The target is a bacterial acyl-CoA thioesterase of the YbgC/FadM family.

Target sequence: MQIRVYYEDTDTGGIVYHSNYLNFCERARSETFFQKGLSPDMPTGGFVVKKIIANYLKPAKLGDLLDVKSSLKQIKAASFILIQSVYKDDIKLFEAEIILAYINREGHPQKIEDELKEIIVSLFDG

Starting binder: GRLRARRAGNRLRVELELDPEEAADPRAVLDYMLYFARQLPNVVSLEFEYDDGKITVDARFPQ

Modelled complex:
Amino acid sequence: MQIRVYYEDTDTGGIVYHSNYLNFCERARSETFFQKGLSPDMPTGGFVVKKIIANYLKPAKLGDLLDVKSSLKQIKAASFILIQSVYKDDIKLFEAEIILAYINREGHPQKIEDELKEIIVSLFDG
Amino acid sequence: GRLRARRAGNRLRVELELDPEEAADPRAVLDYMLYFARQLPNVVSLEFEYDDGKITVDARFPQ
Repeated sequence: MQIRVYYEDTDTGGIVYHSNYLNFCERARSETFFQKGLSPDMPTGGFVVKKIIANYLKPAKLGDLLDVKSSLKQIKAASFILIQSVYKDDIKLFEAEIILAYINREGHPQKIEDELKEIIVSLFDG
Repeated sequence: GRLRARRAGNRLRVELELDPEEAADPRAVLDYMLYFARQLPNVVSLEFEYDDGKITVDARFPQ
């Protein structure tokens, strides 16, 4: 997923706020669902971010054209794990491991059934 | 919610307890993580973990 850096994304020093890499990652995983006519918010429940391990390698700045890449690391019984990275051209600027837990409308963990597993694989394993 | 913070050298550890309504909302958990990330300029790494209504944050800064 490509993202242009605009003024609203940058601090007074002209570099992208650290939080915005996480926003870019969230947009990318949501967009993957939307492009298939799906939604990460389902009648049965949704995903909560259980864990993030984020590394800030090099800054992005105003006008940069970024590429957000998402790859499936693992699917567990009630969660899945993505590696999400932000590139400018061939240079990695940011990388995160993100654990997403599947929760019901009451906020409790629930099993990712086979149909949903197949969807997650089709969206992120490639 | 309740917040505890401790700094040691180039590391900052934060614990935040969420109210039950917030803990049930996937967007609230991420919103808190984003809020913390915005407050912490010049980090080289951030680790967030959510478990049982609590967010823990481990931030590392350059030496």

Every structure and binding effect here is a computed prediction; none is measured.

Q: Binder S45 grazes target A54, N55 and Y56, while binder F48 pairs backbones with target I52 and rests against it. Do S45N and F48Y together strengthen the binder's hold?

A: No, predicted binding gets weaker. N45 hydrogen-bonds to target A54 and N55, and Y48 adds contact with target V49 and K51. The new hydroxyl may suit these largely nonpolar surroundings poorly, but this variant cannot separate the two changes.

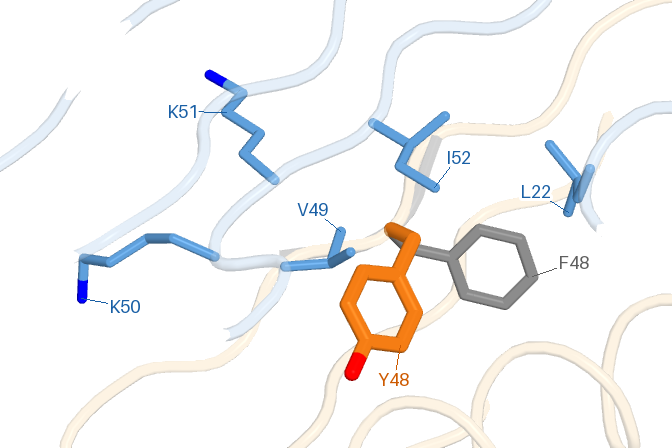
F48Y near target L22, V49, K50, K51 and I52, with the old side chain gray, the new orange and the target's residues blue. The close-ups each come from a single predicted structure, whose polar contacts are dashed; some don't hold up in repeat predictions, and the text doesn't count them.

Q: L34, on the binder's second helix, lies against target S19, L22 and N23. Does L34W help or hurt?

A: It hurts badly in the prediction. Tryptophan hydrogen-bonds to target N23 and reaches I52, but binder V29, L30 and M33 each lose a contact. The bulky ring probably pushes the helix out of place.

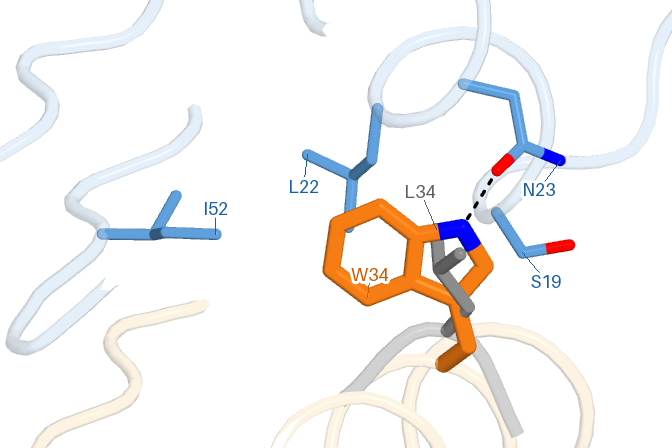
L34W with target S19, L22, N23 and I52.

Q: E49, in the binder's third strand, leans on target K51. Does E49P retain, exceed or fall short of the parent sequence's binding?

A: It is predicted to fall far short, and no reliable bound arrangement emerges. Proline lacks a backbone amide hydrogen and likely distorts the strand that pairs with the target.

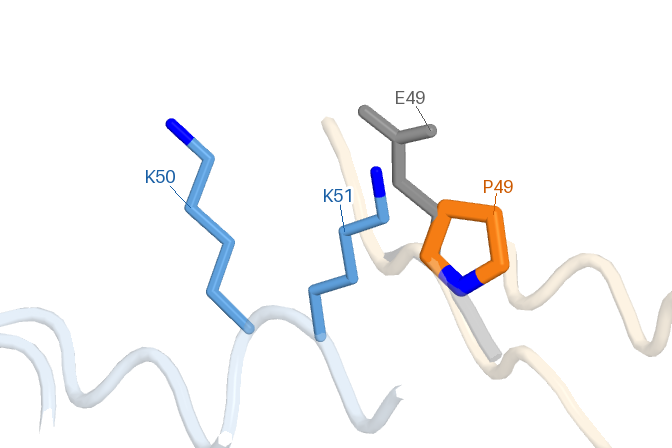
E49P with target K50 and K51.

Q: Binder loop residue N42 only brushes target H18. Does N42G improve recognition of the target?

A: Yes, predicted recognition improves, and this becomes the parent sequence. Glycine brushes H18 too, so contacts do not explain the gain; perhaps the loop turns more easily.

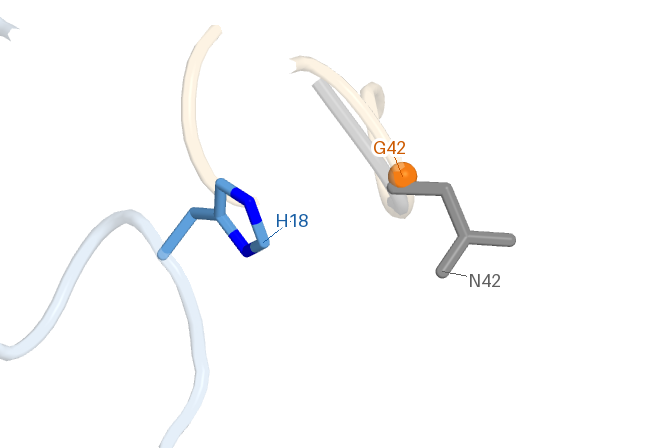
N42G with target H18.

Q: M33, on the binder's helix, meets target V49 and I52. How would you describe the impact of M33F on binding?

A: Negligible, most likely, so M33 stays. The ring adds target K50, and binder R27 gains a salt bridge to target D41, but binder V29 and Y50 lose contacts. The modelled gains and losses may cancel.

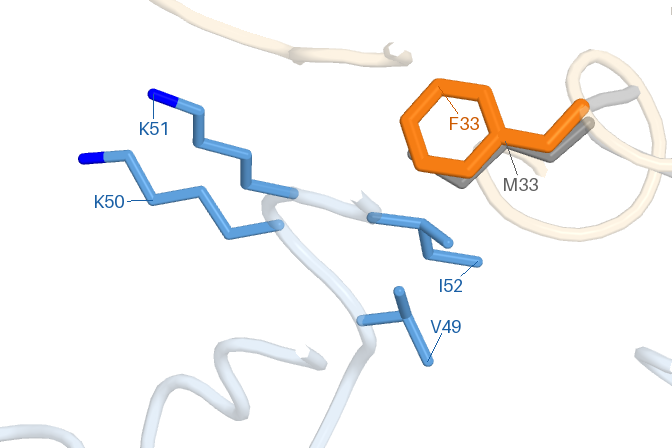
M33F with target V49, K50, K51 and I52.

Q: Binder Y50 lies along target K50 and bonds to it through the backbone. Tell me if Y50F compromises binding.

A: It doesn't; it strengthens predicted binding and joins the parent sequence. F50 keeps the backbone bonds and settles against target V48, while binder P26 gains target F47. Without its hydroxyl, the ring probably suits this hydrophobic patch better.

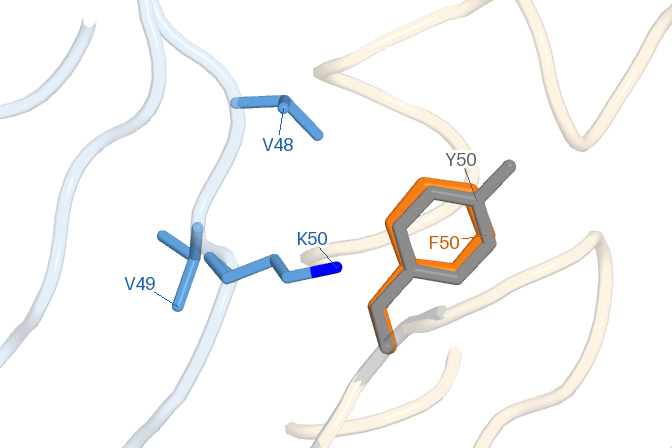
Y50F with target V48, V49 and K50.

Q: Binder A37 sits against target S19, and binder F48 against target I52. Do A37N and F48Y together tighten the hold?

A: No, modelled binding gets much weaker. N37 hydrogen-bonds to target S19 and Y56, and Y48 again adds target V49 and K51, but binder M33 loses target V49 and binder L46 loses target Y56. Crowding or buried polar groups could be responsible, through either change.

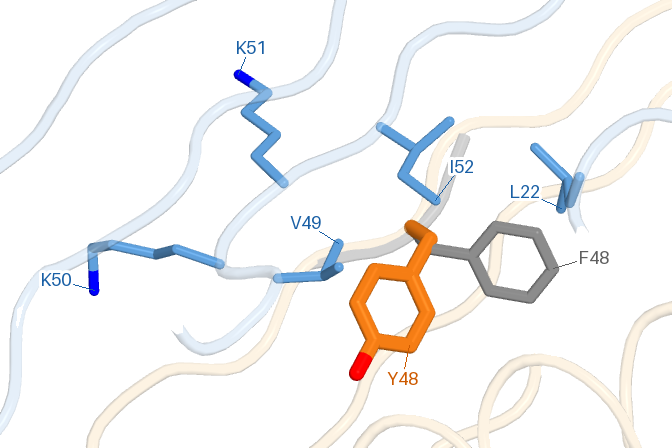
F48Y with target L22, V49, K50, K51 and I52.

Q: V44, in the binder's third strand, pairs backbones with target Y56. Does V44E help or hurt?

A: Neither, by prediction, and V44 stays. Glutamate keeps the pairing, which presumably depends little on this side chain.

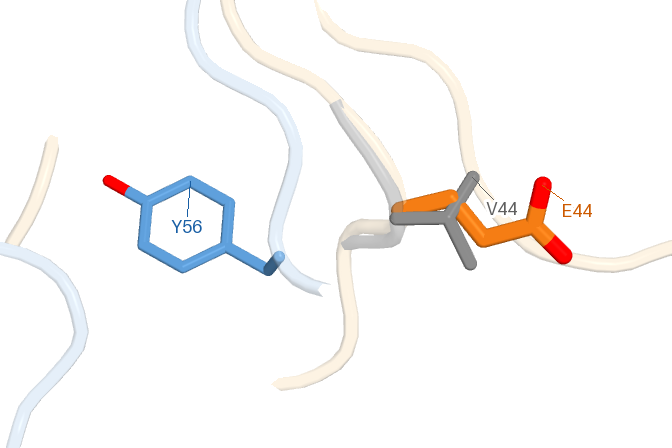
V44E with target Y56.

Q: Binder F50 covers target V48 and pairs with target K50. Does F50I retain, exceed or fall short of the parent sequence's binding?

A: It falls short in the prediction. The backbone bonds survive, but isoleucine touches target K50 instead of V48, and binder P26 loses target F47. Being hydrophobic seems insufficient without the ring's reach.

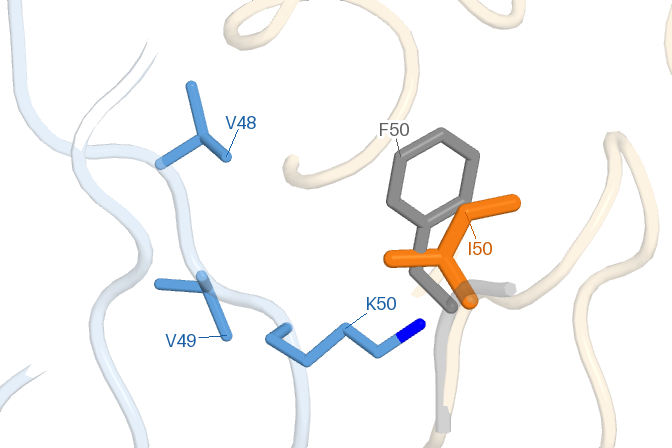
F50I with target V48, V49 and K50.

Q: L16, in the binder's second strand, has no lasting target contact, while binder loop residue V43 touches target H18 and Y56. Do L16F and V43A improve recognition?

A: Yes, computed recognition improves, and both enter the parent sequence. A43 gives up those side-chain contacts and makes a backbone hydrogen bond to target H18, F16 stays off the target, and binder F48 gains target L22. The binder may sit more snugly, though neither change can be credited alone.

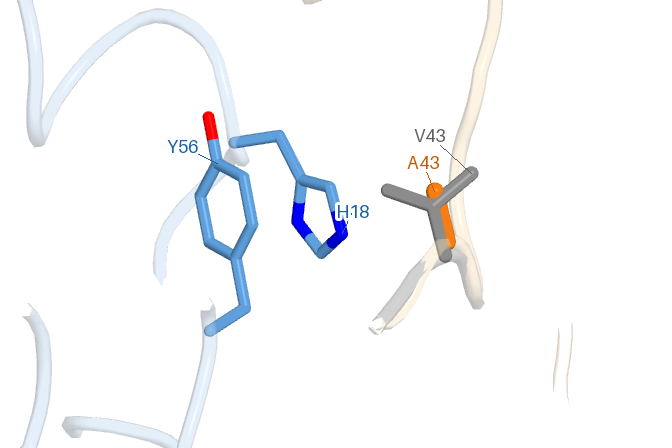
V43A with target H18 and Y56.

Q: Binder D51 forms a salt bridge with target K50. What impact does D51E have on binding?

A: Probably a negligible one, so D51 stays. The longer glutamate only skims K50 in the model, suggesting that the bridge contributes little.

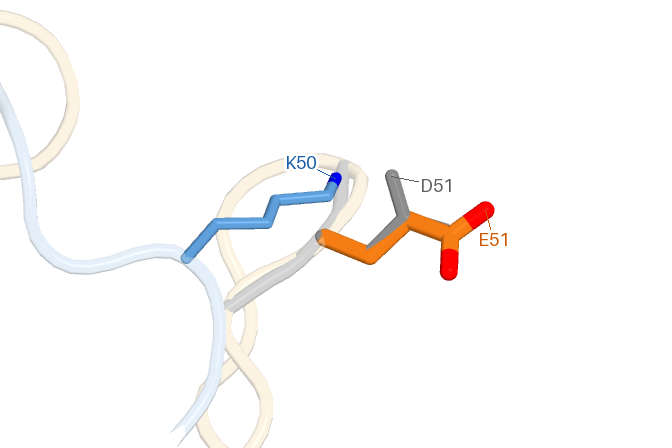
D51E with target K50.

Q: Binder S45 still just grazes target A54, N55 and Y56. Tell me if S45N alone compromises binding.

A: No, predicted binding is intact, but no better, and S45 stays. Asparagine's hydrogen bonds to target A54 and N55 may merely replace bonds to water. This points to F48Y as the first variant's likely problem, although the parent sequence has since changed.

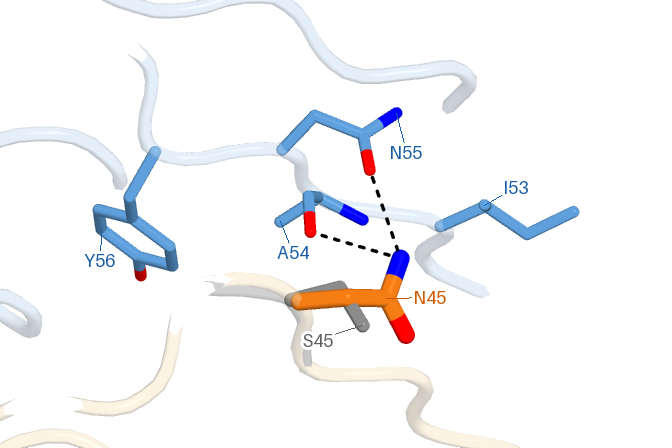
S45N with target I53, A54, N55 and Y56.

Q: Binder A37 nestles against target S19. Does A37R strengthen the binder's grip?

A: No, it is expected to weaken it greatly. Arginine hydrogen-bonds to target H18 and Y56, but binder R38 loses target Y17 and binder P26 loses target F47. Like the A37N variant, this suggests a pocket too tight for larger polar side chains.

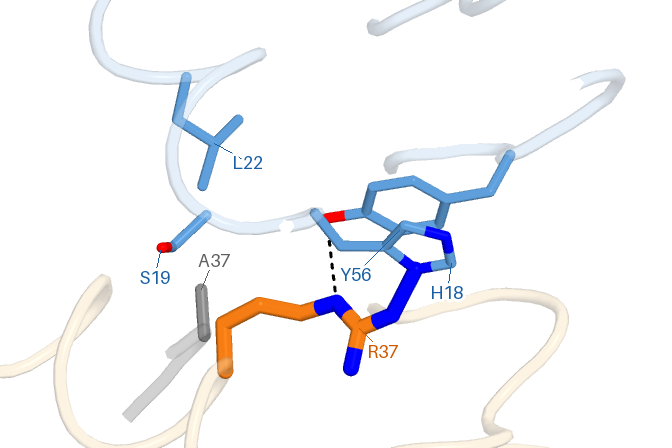
A37R with target H18, S19, L22 and Y56.

Q: Binder M33 now rests on target V49 alone. Does M33Y help or hurt?

A: Neither, in the model, so methionine remains. Tyrosine reaches target I52 and hydrogen-bonds to the backbone of target V49 and K50. As with phenylalanine, there seems to be room for a ring but no reward.

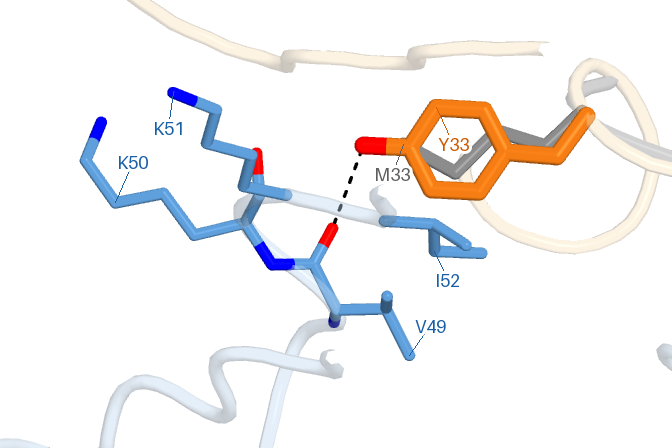
M33Y with target V49, K50, K51 and I52.

Q: Binder loop residue L40 lightly touches target H18, and binder F48 contacts target L22 and I52. With L40F and F48L, does binding match, exceed or fall short of the parent sequence's?

A: It roughly matches in the prediction, and neither change is kept. F40 remains marginal to H18, while L48 loses L22 but holds I52. Both positions stay hydrophobic, which may suffice, though opposing effects could be cancelling.

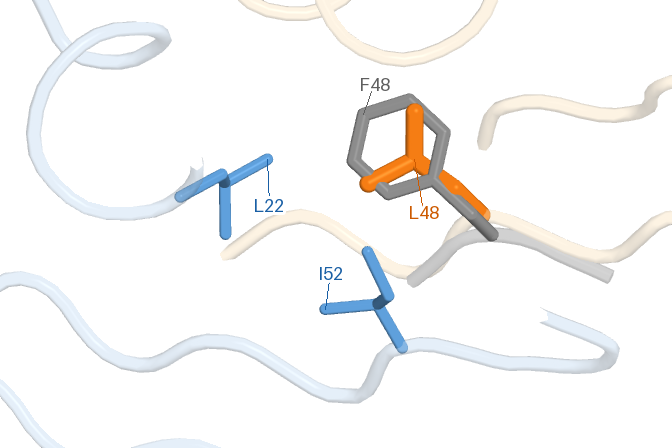
F48L with target L22 and I52.

Q: Binder L40, again, has only that faint contact with target H18. Does L40S improve recognition?

A: No, predicted recognition worsens sharply, leaving no trustworthy placement on the target. So faint a contact cannot explain this; leucine may instead support the binder's own fold.

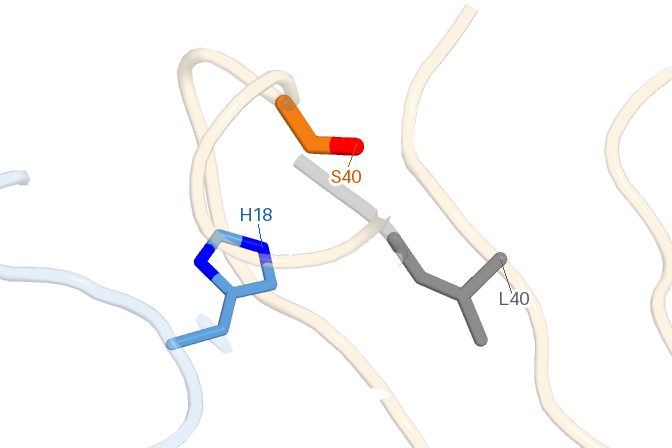
L40S, laid onto the earlier design's pose, with target H18.

Q: How would you describe the impact of L40I, replacing the same leucine beside target H18?

A: Negligible, as computed, and L40 stays. Isoleucine also hardly meets H18. Alongside the phenylalanine and serine variants, this suggests that hydrophobic bulk matters here more than exact shape.

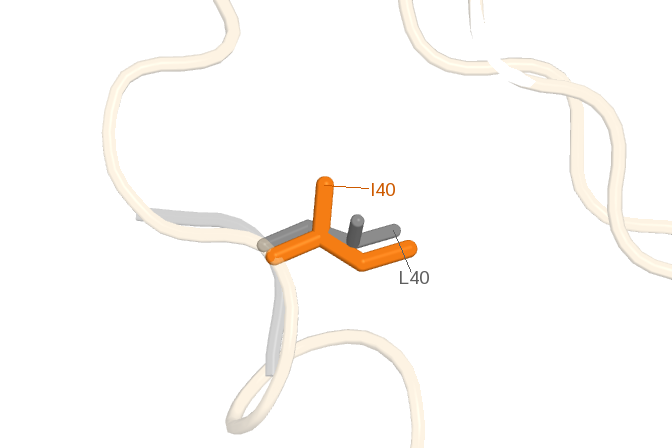
L40I, with no target residue close enough to draw.

Q: R38, on the binder's helix, lies against target Y17 and hydrogen-bonds to it. Tell me if R38Q compromises binding.

A: No, modelled binding holds about level, and R38 stays. Glutamine loses the hydrogen bond but still rests on Y17, so that packing may be what counts.

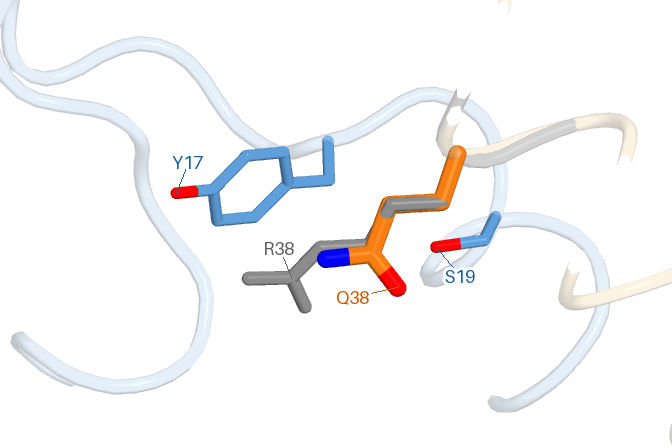
R38Q with target Y17 and S19.

The best design carries L16F, N42G, V43A and Y50F. It is predicted to bind far better than the starting binder, through a confidently modelled interface.

Final binder: GRLRARRAGNRLRVEFELDPEEAADPRAVLDYMLYFARQLPGAVSLEFEFDDGKITVDARFPQ

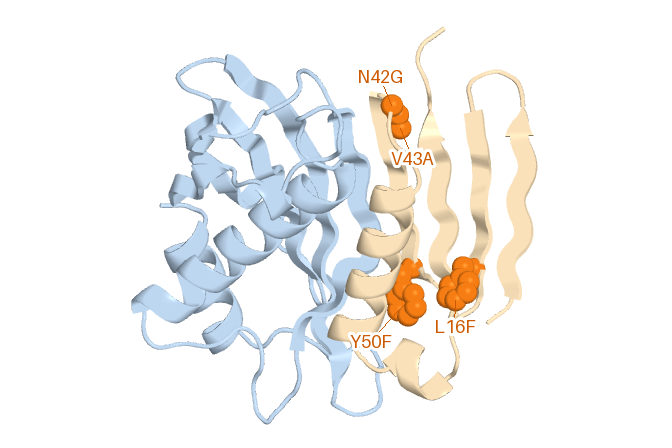
The final complex, with the target pale blue, the binder pale orange and side chains that differ from the start as orange spheres.

The predictions favor a binder whose third strand pairs, through positions 44, 46, 48 and 50, with target Y56, A54, I52 and K50, without a proline at 49. Binder position 50 does best with phenylalanine against target V48. Position 48 appears to want a nonpolar side chain against target I52, rather than tyrosine.

On the binder's helix, they favor P26 against target F47, V48 and I103, leucine rather than tryptophan at 34 against target S19, L22 and N23, and a small alanine at 37. In the binder's loop near target H18, they favor a hydrophobic residue at 40, glycine at 42, and alanine at 43 in combination with F16. Binder positions 33, 38, 44, 45 and 51 tolerate the changes tried. Extra hydrogen bonds bring no predicted gain on their own, and are best avoided when the side chain making them displaces existing packing.